Designing a minibinder against a Clp protease subunit

A glycine-rich loop offers a binder little but backbone to hold, and the helices beside it mix greasy side chains with charged ones. A partner must satisfy polar groups and cover nonpolar surface at once. This is the problem posed by a site on the ATP-dependent Clp protease proteolytic subunit of Algicella marina. All structures and binding effects described here are computed, and none has been measured.

Target sequence: MESSLDTEEKTEEAAGTPSRIAEKLLNARQVVICEEINQKMAKRVVAELLALAAISDDPITLFINSQGGHVEAGDTIHDIIKFIKPVVKVIGTGWVASAGTHIFLAADKENRVCLPNTRFLIHQPSGGIGGKVTDIAIQAVQIERMRERLAKVIADATGMDIEQVRKDIERDKWLTTDEAIEYGILARVITTQADLA

Starting binder, 83 residues: ESLSQRYLKAFLELAEKIEEILGDVNLYIENIDDGYIYINIKISDEERKRLIDELGLEIEEEDDFTAYKWKKDDITLKVLERR

Predicted structure:
């Protein structure tokens, strides 16, 4: 149909530039998250990580700038990072918040770094619940489980006491780069590409 | 037992009490940390009066809406009707 062909023609003509960038990133073993966390981007990121792992065991670099979003989408990226054989070096930039921090913390501490103007946010999941009373009760149990699991991920990745983490994530906790290093979220700030070596 | 956990427990208790009075209704909590619970249907004046009287709700008039406050220990939740 002509509408399908029109879409494909536009994609092919524009695809040269996006395809060349994507090809160069794949060859450089670099993955970029600069967006809200959701299932669509999680599919892309997981596919990229799996493909890179299939190509070689060399390290992968993951840039992340995200406000967070969908918890399970963040979970799958976090778990895939730990699942694959190549080491994943994560570089925070802009902000690393909520589910974005969860992804960031999947790497070992020595492989967690950020650019100078990066801010970190940790907090427990929020959002609405509703329905009949029995639906609300079910959702409440799941929110409590999710909150405890995320607190444990932070505590394990940072070495912080879990009781302190629970207290800290009760409300939004913003951290500068220096504060995030002190909290155990990352190893150091880097300023140039040469610092990745 | 964080403050958030205490709010969630209070919401569940309040939701159960609302169900006991109104029967099978849909409720909505937009953000569990803000203390608001919404009754997602229109209720009659008689049903509203029963809620207020049986739960001991304190009426709070705002610019654009009326809230009904429910207190449990040091936590206050607000019941609202939504359209």
């Amino acid at each position: 149909m002509e509408s399908s062909l029109d879409t494909e023609e536009k994609t092919e003509e524009a695809a040269g530039t996006p395809s060349r960038i994507a090809e160069k990133l794949l060859n450089a073993r670099q993955v970029v998250i600069c967006e809200e966390i959701n299932q669509k981007m999680a599919k892309r990121v997981v596919a990229e990580l799996l493909a890179l792992a299939a190509i070689s065991d060399d390290p992968i670099t993951l840039f992340i700038n995200s406000q967070g979003g969908h918890v399970e989408a963040g979970d799958t990226i976090h778990d895939i990072i730990k699942f694959i054989k190549p080491v994943v070096k994560v570089i925070g930039t802009g902000w690393v918040a909520s589910a974005g921090t969860h992804i960031f913390l999947a790497a070992d501490k020595e492989n967690r770094v950020c650019l100078p103007n990066t801010r970190f946010l940790i907090h427990q999941p929020s959002g609405g619940i509703g329905g009949k009373v029995t639906d609300i009760a079910i959702q409440a149990v799941q929110i409590e489980r999710m909150r405890e699991r995320l607190a444990k991920v932070i505590a394990d990745a940072t070495g912080m006491d879990i009781e302190q983490v629970r207290k800290d994530i009760e409300r939004d906790k913003w951290l500068t780069t220096d504060e995030a290093i002190e909290y155990g979220i990352l190893a150091r700030v880097i300023t140039t590409q040469a610092d990745l070596a | 037992e964080s403050l958030s956990q205490r709010y969630l427990k209070a919401f569940l208790e309040l939701a159960e009490k609302i169900e006991e009075i109104l029967g099978d209704v849909n409720l909505y909590i937009e953000n569990i940390d803000d203390g608001y619970i919404y009754i997602n249907i229109k209720i009659s004046d008689e049903e509203r009066k029963r809620l207020i009287d049986e739960l001991g709700l304190e009426i709070e008039e705002e610019d654009d809406f009326t809230a009904y406050k429910w207190k449990k220990d040091d936590i206050t939740l607000k019941v609202l009707e939504r359209r």

Initially, the binder's first helix lays Leu8 against target Ala140 and Glu144, and Leu12 against target Ile136 and Ala137. Binder Leu27, Ile29 and Glu30 form backbone hydrogen bonds with target Gly131, Ile129 and Gly128, respectively. Each variant is made from the incumbent, the best design so far, and compared with it. Mutations are always in the binder.

What does Ala15Tyr + Ile32Tyr do?

Result: The variant is predicted to bind much more weakly. Helix residue Ala15 only grazes target Val133, while loop residue Ile32 rests against target Ile129 and Arg147. With both tyrosines, no reliable binding arrangement emerges. Crowding by an aromatic ring is plausible, but this pair cannot show where.

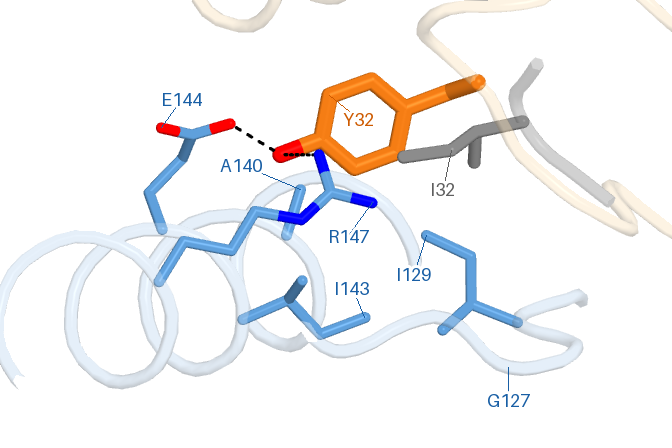
Ile32Tyr near target Ile129, Ile143 and Arg147, with the old side chain gray, the new one orange and target residues blue. Throughout, dashed lines are the polar contacts of just the one model drawn; the text goes by what most predictions agree on, which may be fewer bonds.

How does Ser4Asp + Glu19Ile fare?

Result: The pair is computed to be strongly unfavorable. In the incumbent's first helix, Ser4 hydrogen-bonds to target Gln124 and Glu19 lies against target Val133. The variant's placement is uncertain. Aspartate would bring negative charge near target Glu170, and isoleucine branches close to the helix backbone; either could contribute.

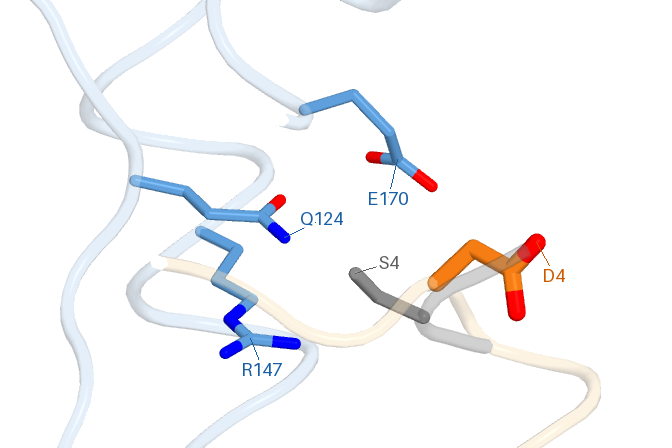
Ser4Asp, laid onto the incumbent's pose, with target Gln124, Arg147 and Glu170.

What follows from Ala15Ile + Glu16Asp?

Result: Weaker binding is predicted. Both original helix residues skim target Val133, and the variant cannot be placed reliably. Isoleucine may be too bulky at position 15, or aspartate, a poor helix former, may unsettle the helix.

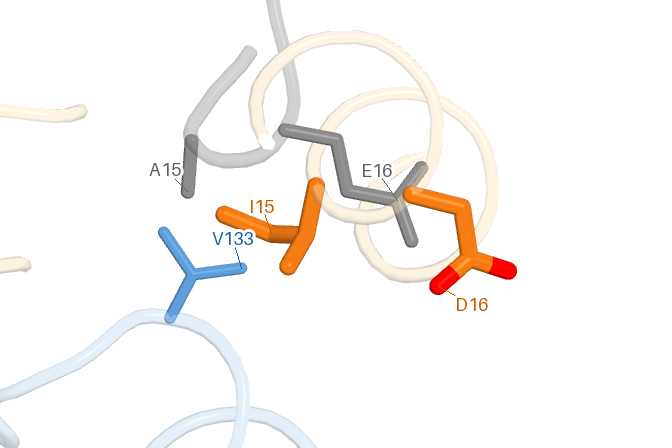
Ala15Ile + Glu16Asp beside target Val133.

What is the effect of Leu3Ile + Asp24Asn?

Result: The combination is predicted to be deleterious. Ile3 retains the backbone hydrogen bond to target Glu170 and adds side-chain contact with it, and binder Asn26 now meets target Gly131. In the loop, Asn24 still touches target Lys132, but its neutral amide cannot form the salt bridge that Asp24 makes. That loss may outweigh the gains, though neither mutation is tested alone.

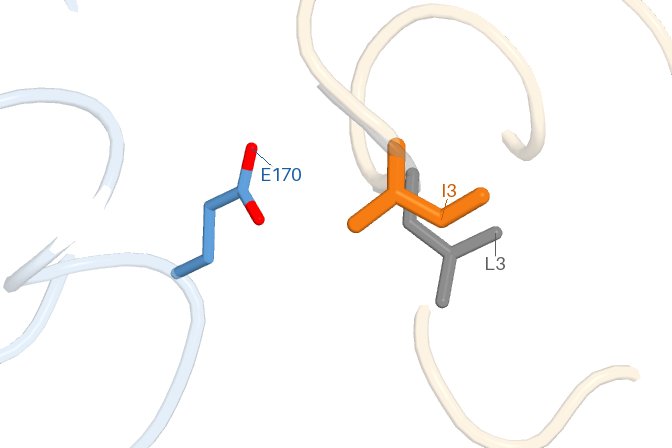
Leu3Ile beside target Glu170.

How does Leu8Ile + Asp33Trp compare?

Result: The predicted effect is about neutral. Ile8 only brushes target Ala140 and Glu144, where leucine sits snugly. Loop residue Asp33 has little contact with target Gln124 and Arg147, whereas Trp33 leans on Gln124. Binder Ser4 loses its hydrogen bond to Gln124 and settles against Arg147. Gains and losses may cancel.

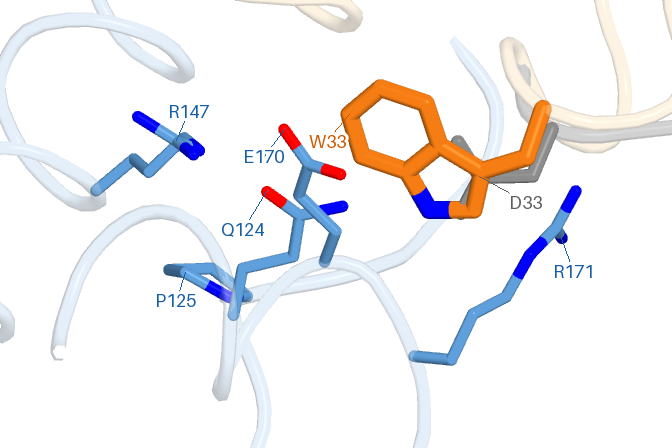
Asp33Trp near target Gln124, Arg147 and Arg171.

What happens with Leu8His + Glu16Gln?

Result: A large loss of affinity is predicted, and no dependable complex is modelled. Glu16 is only marginally in contact with target Val133, while Leu8 covers target Ala140 and Glu144. A polar histidine ring may suit that methyl and methylene surface poorly, although Gln16 could share responsibility.

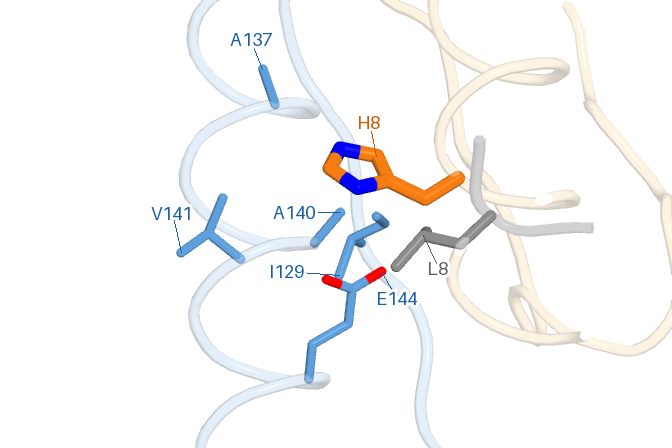
Leu8His near target Ala137, Ala140 and Glu144.

What about Leu8Ala + Asp24Asn?

Result: This variant is predicted to bind far more weakly, with its position unresolved. Alanine has little reach toward target Ala140 and Glu144, and asparagine removes the charge paired with target Lys132. Since the earlier Asn24 variant still docked, the shortened side chain at position 8 probably adds to the damage.

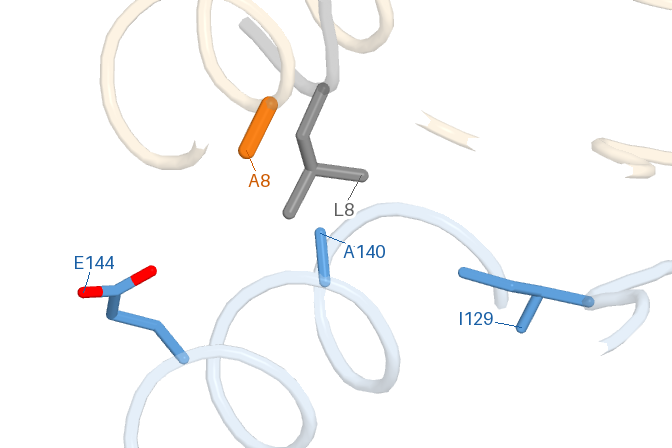
Leu8Ala near target Ile129, Ala140 and Glu144.

What does Val25Tyr do?

Result: The mutation is computed to be unfavorable. Val25 lies in a loop, at the edge of contact with target Gly131 and Lys132, and the tyrosine variant has no trustworthy placement. So slight a contact explains little; the ring may disturb the loop leading into the binder's first strand.

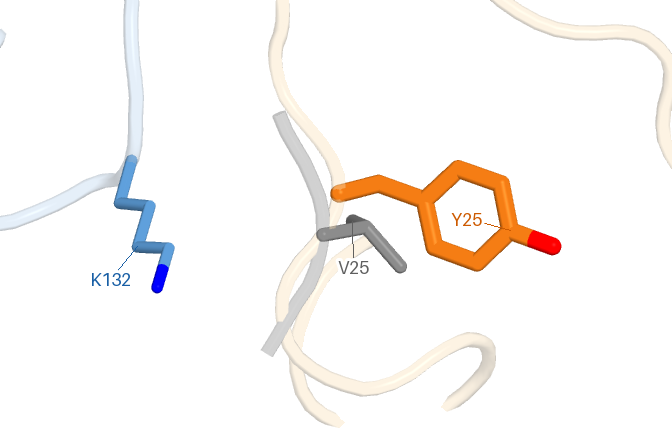
Val25Tyr beside target Lys132.

How does Ile32Tyr fare alone?

Result: Predicted binding is essentially unchanged. Tyrosine keeps isoleucine's contact with target Arg147 and exchanges target Ile129 for Ile143, while binder Asn26 gains contact with target Gly131. Position 32 evidently has room for a ring, which points to Ala15Tyr, alone or in combination, as the problem in the first variant.

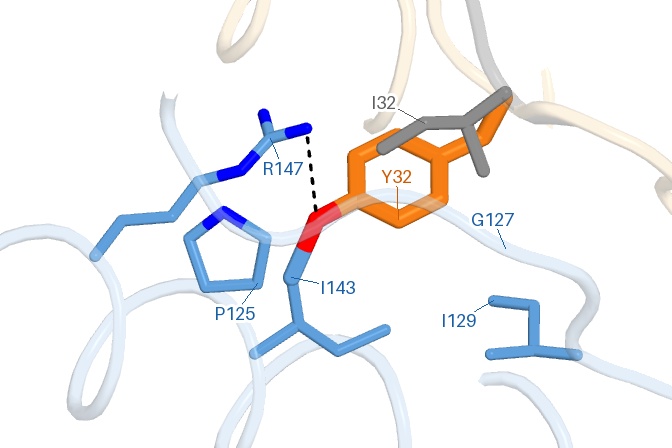
Ile32Tyr among target Ile129, Ile143 and Arg147.

What is the effect of Tyr7Arg?

Result: The variant is predicted to bind more tightly and becomes the incumbent. Neither side chain at this helix position makes lasting contact with the target. Elsewhere, binder Asn31 and Asp33 gain hydrogen bonds to target Ser126, and Ile32 forms a backbone hydrogen bond with target Gly127, while Tyr28 leaves target Gly128. The benefit appears indirect, perhaps through better seating of the binder's loop along the target's.

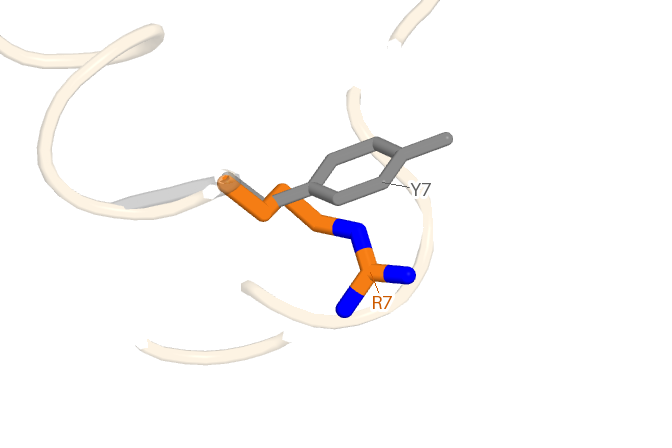
Tyr7Arg, with no target residue close enough to be drawn.

What follows from Ile32Val + Asn40Asp?

Result: The pair is computed to be favorable, and both mutations are carried forward. Val32 preserves the backbone bond to target Gly127 and the nonpolar contacts with target Ile129 and Ile143, but gives up Arg147. Loop position 40 has no persistent target contact before or after. The contacts do not explain the gain, and neither mutation can be credited separately.

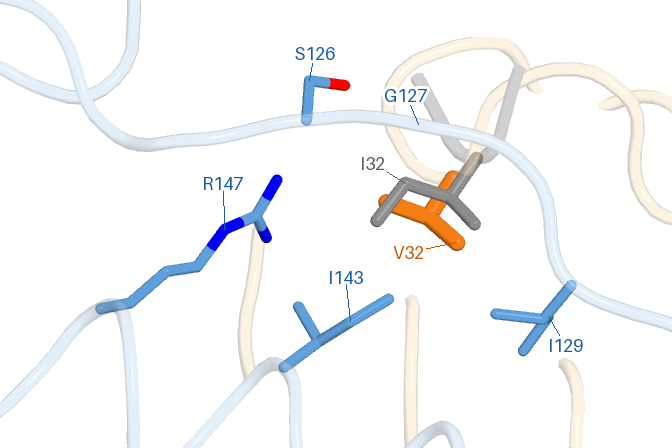
Ile32Val near target Gly127, Ile129, Ile143 and Arg147.

How does Ser4Thr + Lys9Tyr compare?

Result: It is predicted to bind more weakly. In this incumbent, Ser4 hydrogen-bonds to target Gln124 and, through both side chain and backbone, to target Glu170. Thr4 keeps only the Gln124 bond, although binder Ser2 picks up Glu170. Tyr9, like Lys9, merely grazes target Glu144. Threonine's extra methyl may spoil the geometry, or losing lysine's charge near a glutamate may matter.

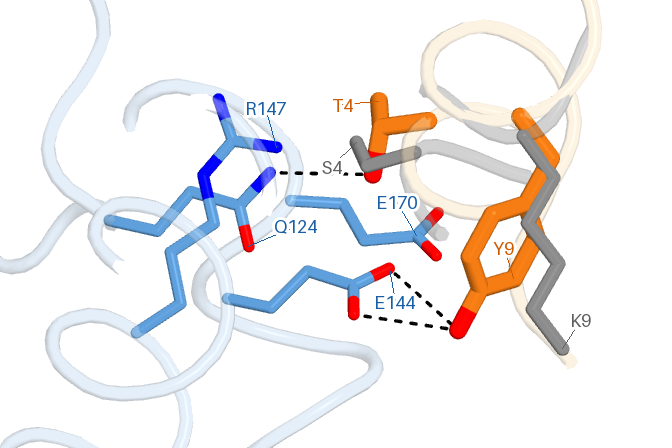
Ser4Thr + Lys9Tyr with target Gln124, Glu144 and Glu170.

What happens with Glu19Leu?

Result: It is predicted to be strongly deleterious. Glu19 lies against target Val133, so leucine might seem a natural match, yet no convincing complex results. The earlier variant containing Ile19 also fared very poorly. Glutamate's charge or flexibility may matter in a way that this contact does not reveal.

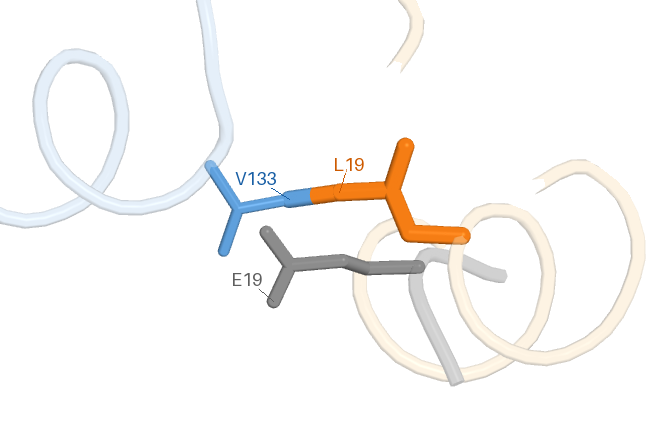
Glu19Leu beside target Val133.

What does Leu3Glu + Glu30Asp do?

Result: Tighter binding is predicted, and this variant becomes the incumbent. Position 3, near the start of the helix, only brushes target Glu170 as either leucine or glutamate. Loop residue Asp30 loses the backbone bond that Glu30 makes with target Gly128, staying in light contact with Gly127 and Gly128. These contacts do not account for the improvement. Glutamate may stabilize the helix's amino end, but its contribution is not isolated.

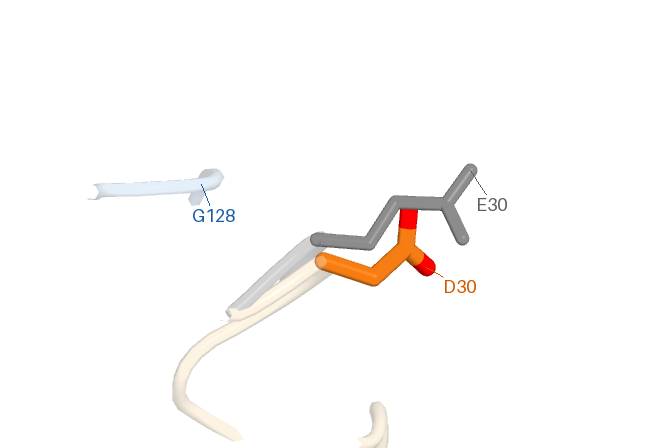
Glu30Asp beside target Gly128.

How does Glu20Lys + Leu27His fare?

Result: The pair is computed to be highly unfavorable, leaving the binder's placement in doubt. Helix residue Glu20 has no sustained target contact, whereas strand residue Leu27 bonds through its backbone to target Gly131. Histidine may fit poorly near target Val133 and Ile136, though the charge reversal at position 20 could also contribute.

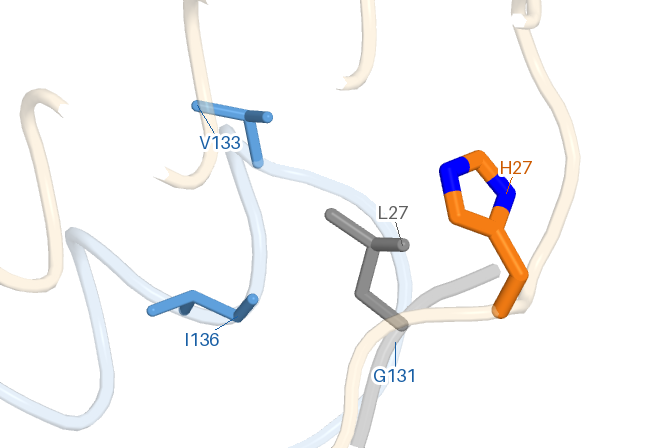
Leu27His near target Gly131, Val133 and Ile136.

What is the effect of Asp24Tyr + Leu27Val?

Result: Much weaker binding is predicted. Val27 keeps the backbone bond to target Gly131, and Tyr24 still touches target Lys132, but the salt bridge is gone. Every variant lacking Asp24 fares worse, suggesting that its charge matters, although each carries another mutation. Here, the shorter valine may also fill space less well.

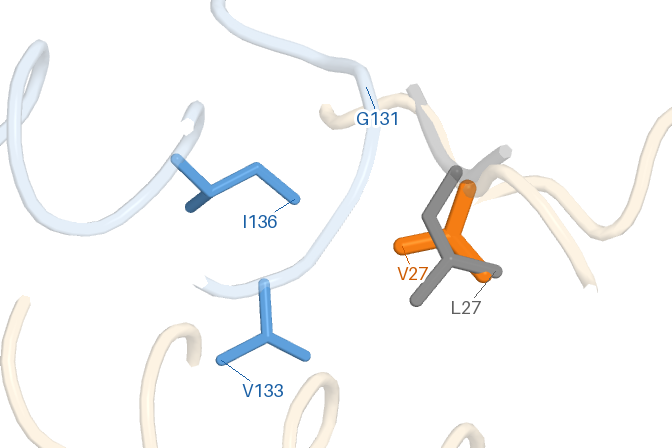
Leu27Val near target Gly131, Val133 and Ile136.

The best design overall carries Leu3Glu + Tyr7Arg + Glu30Asp + Ile32Val + Asn40Asp. It is predicted to bind much more tightly than the starting binder, with a confidently modelled interface.

Final sequence: ESESQRRLKAFLELAEKIEEILGDVNLYIDNVDDGYIYIDIKISDEERKRLIDELGLEIEEEDDFTAYKWKKDDITLKVLERR

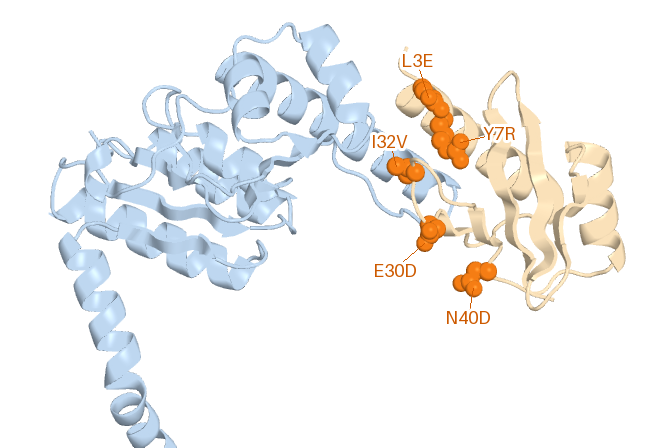
The final complex, with the target pale blue, the binder pale orange and side chains that differ from the start as orange spheres.

For this target, the predictions favor backbone pairing along its loop, from binder Leu27, Ile29 and Val32 to target Gly131, Ile129 and Gly127. They favor nonpolar side chains alongside: Leu8 and Leu12 over target Ile136, Ala137 and Ala140, and Ile29 and Val32 against target Ile129, with Val32 also reaching Ile143.

Around this core, the favored design uses small polar residues, with Ser4 bonding to target Gln124 and Glu170, and Asn31 and Asp33 to target Ser126. Binder Asp24, Asp33 and Asp34 form salt bridges with target Lys132, Arg147 and Arg171, respectively. Arginine is preferred to tyrosine at binder position 7, apparently indirectly.

The predictions most directly disfavor leucine at binder position 19 and tyrosine at 25. Paired mutations also argue, less certainly, against bulk at 15, a tiny or polar residue at 8, removing the charge at 24, and replacing Ser4 or Leu27.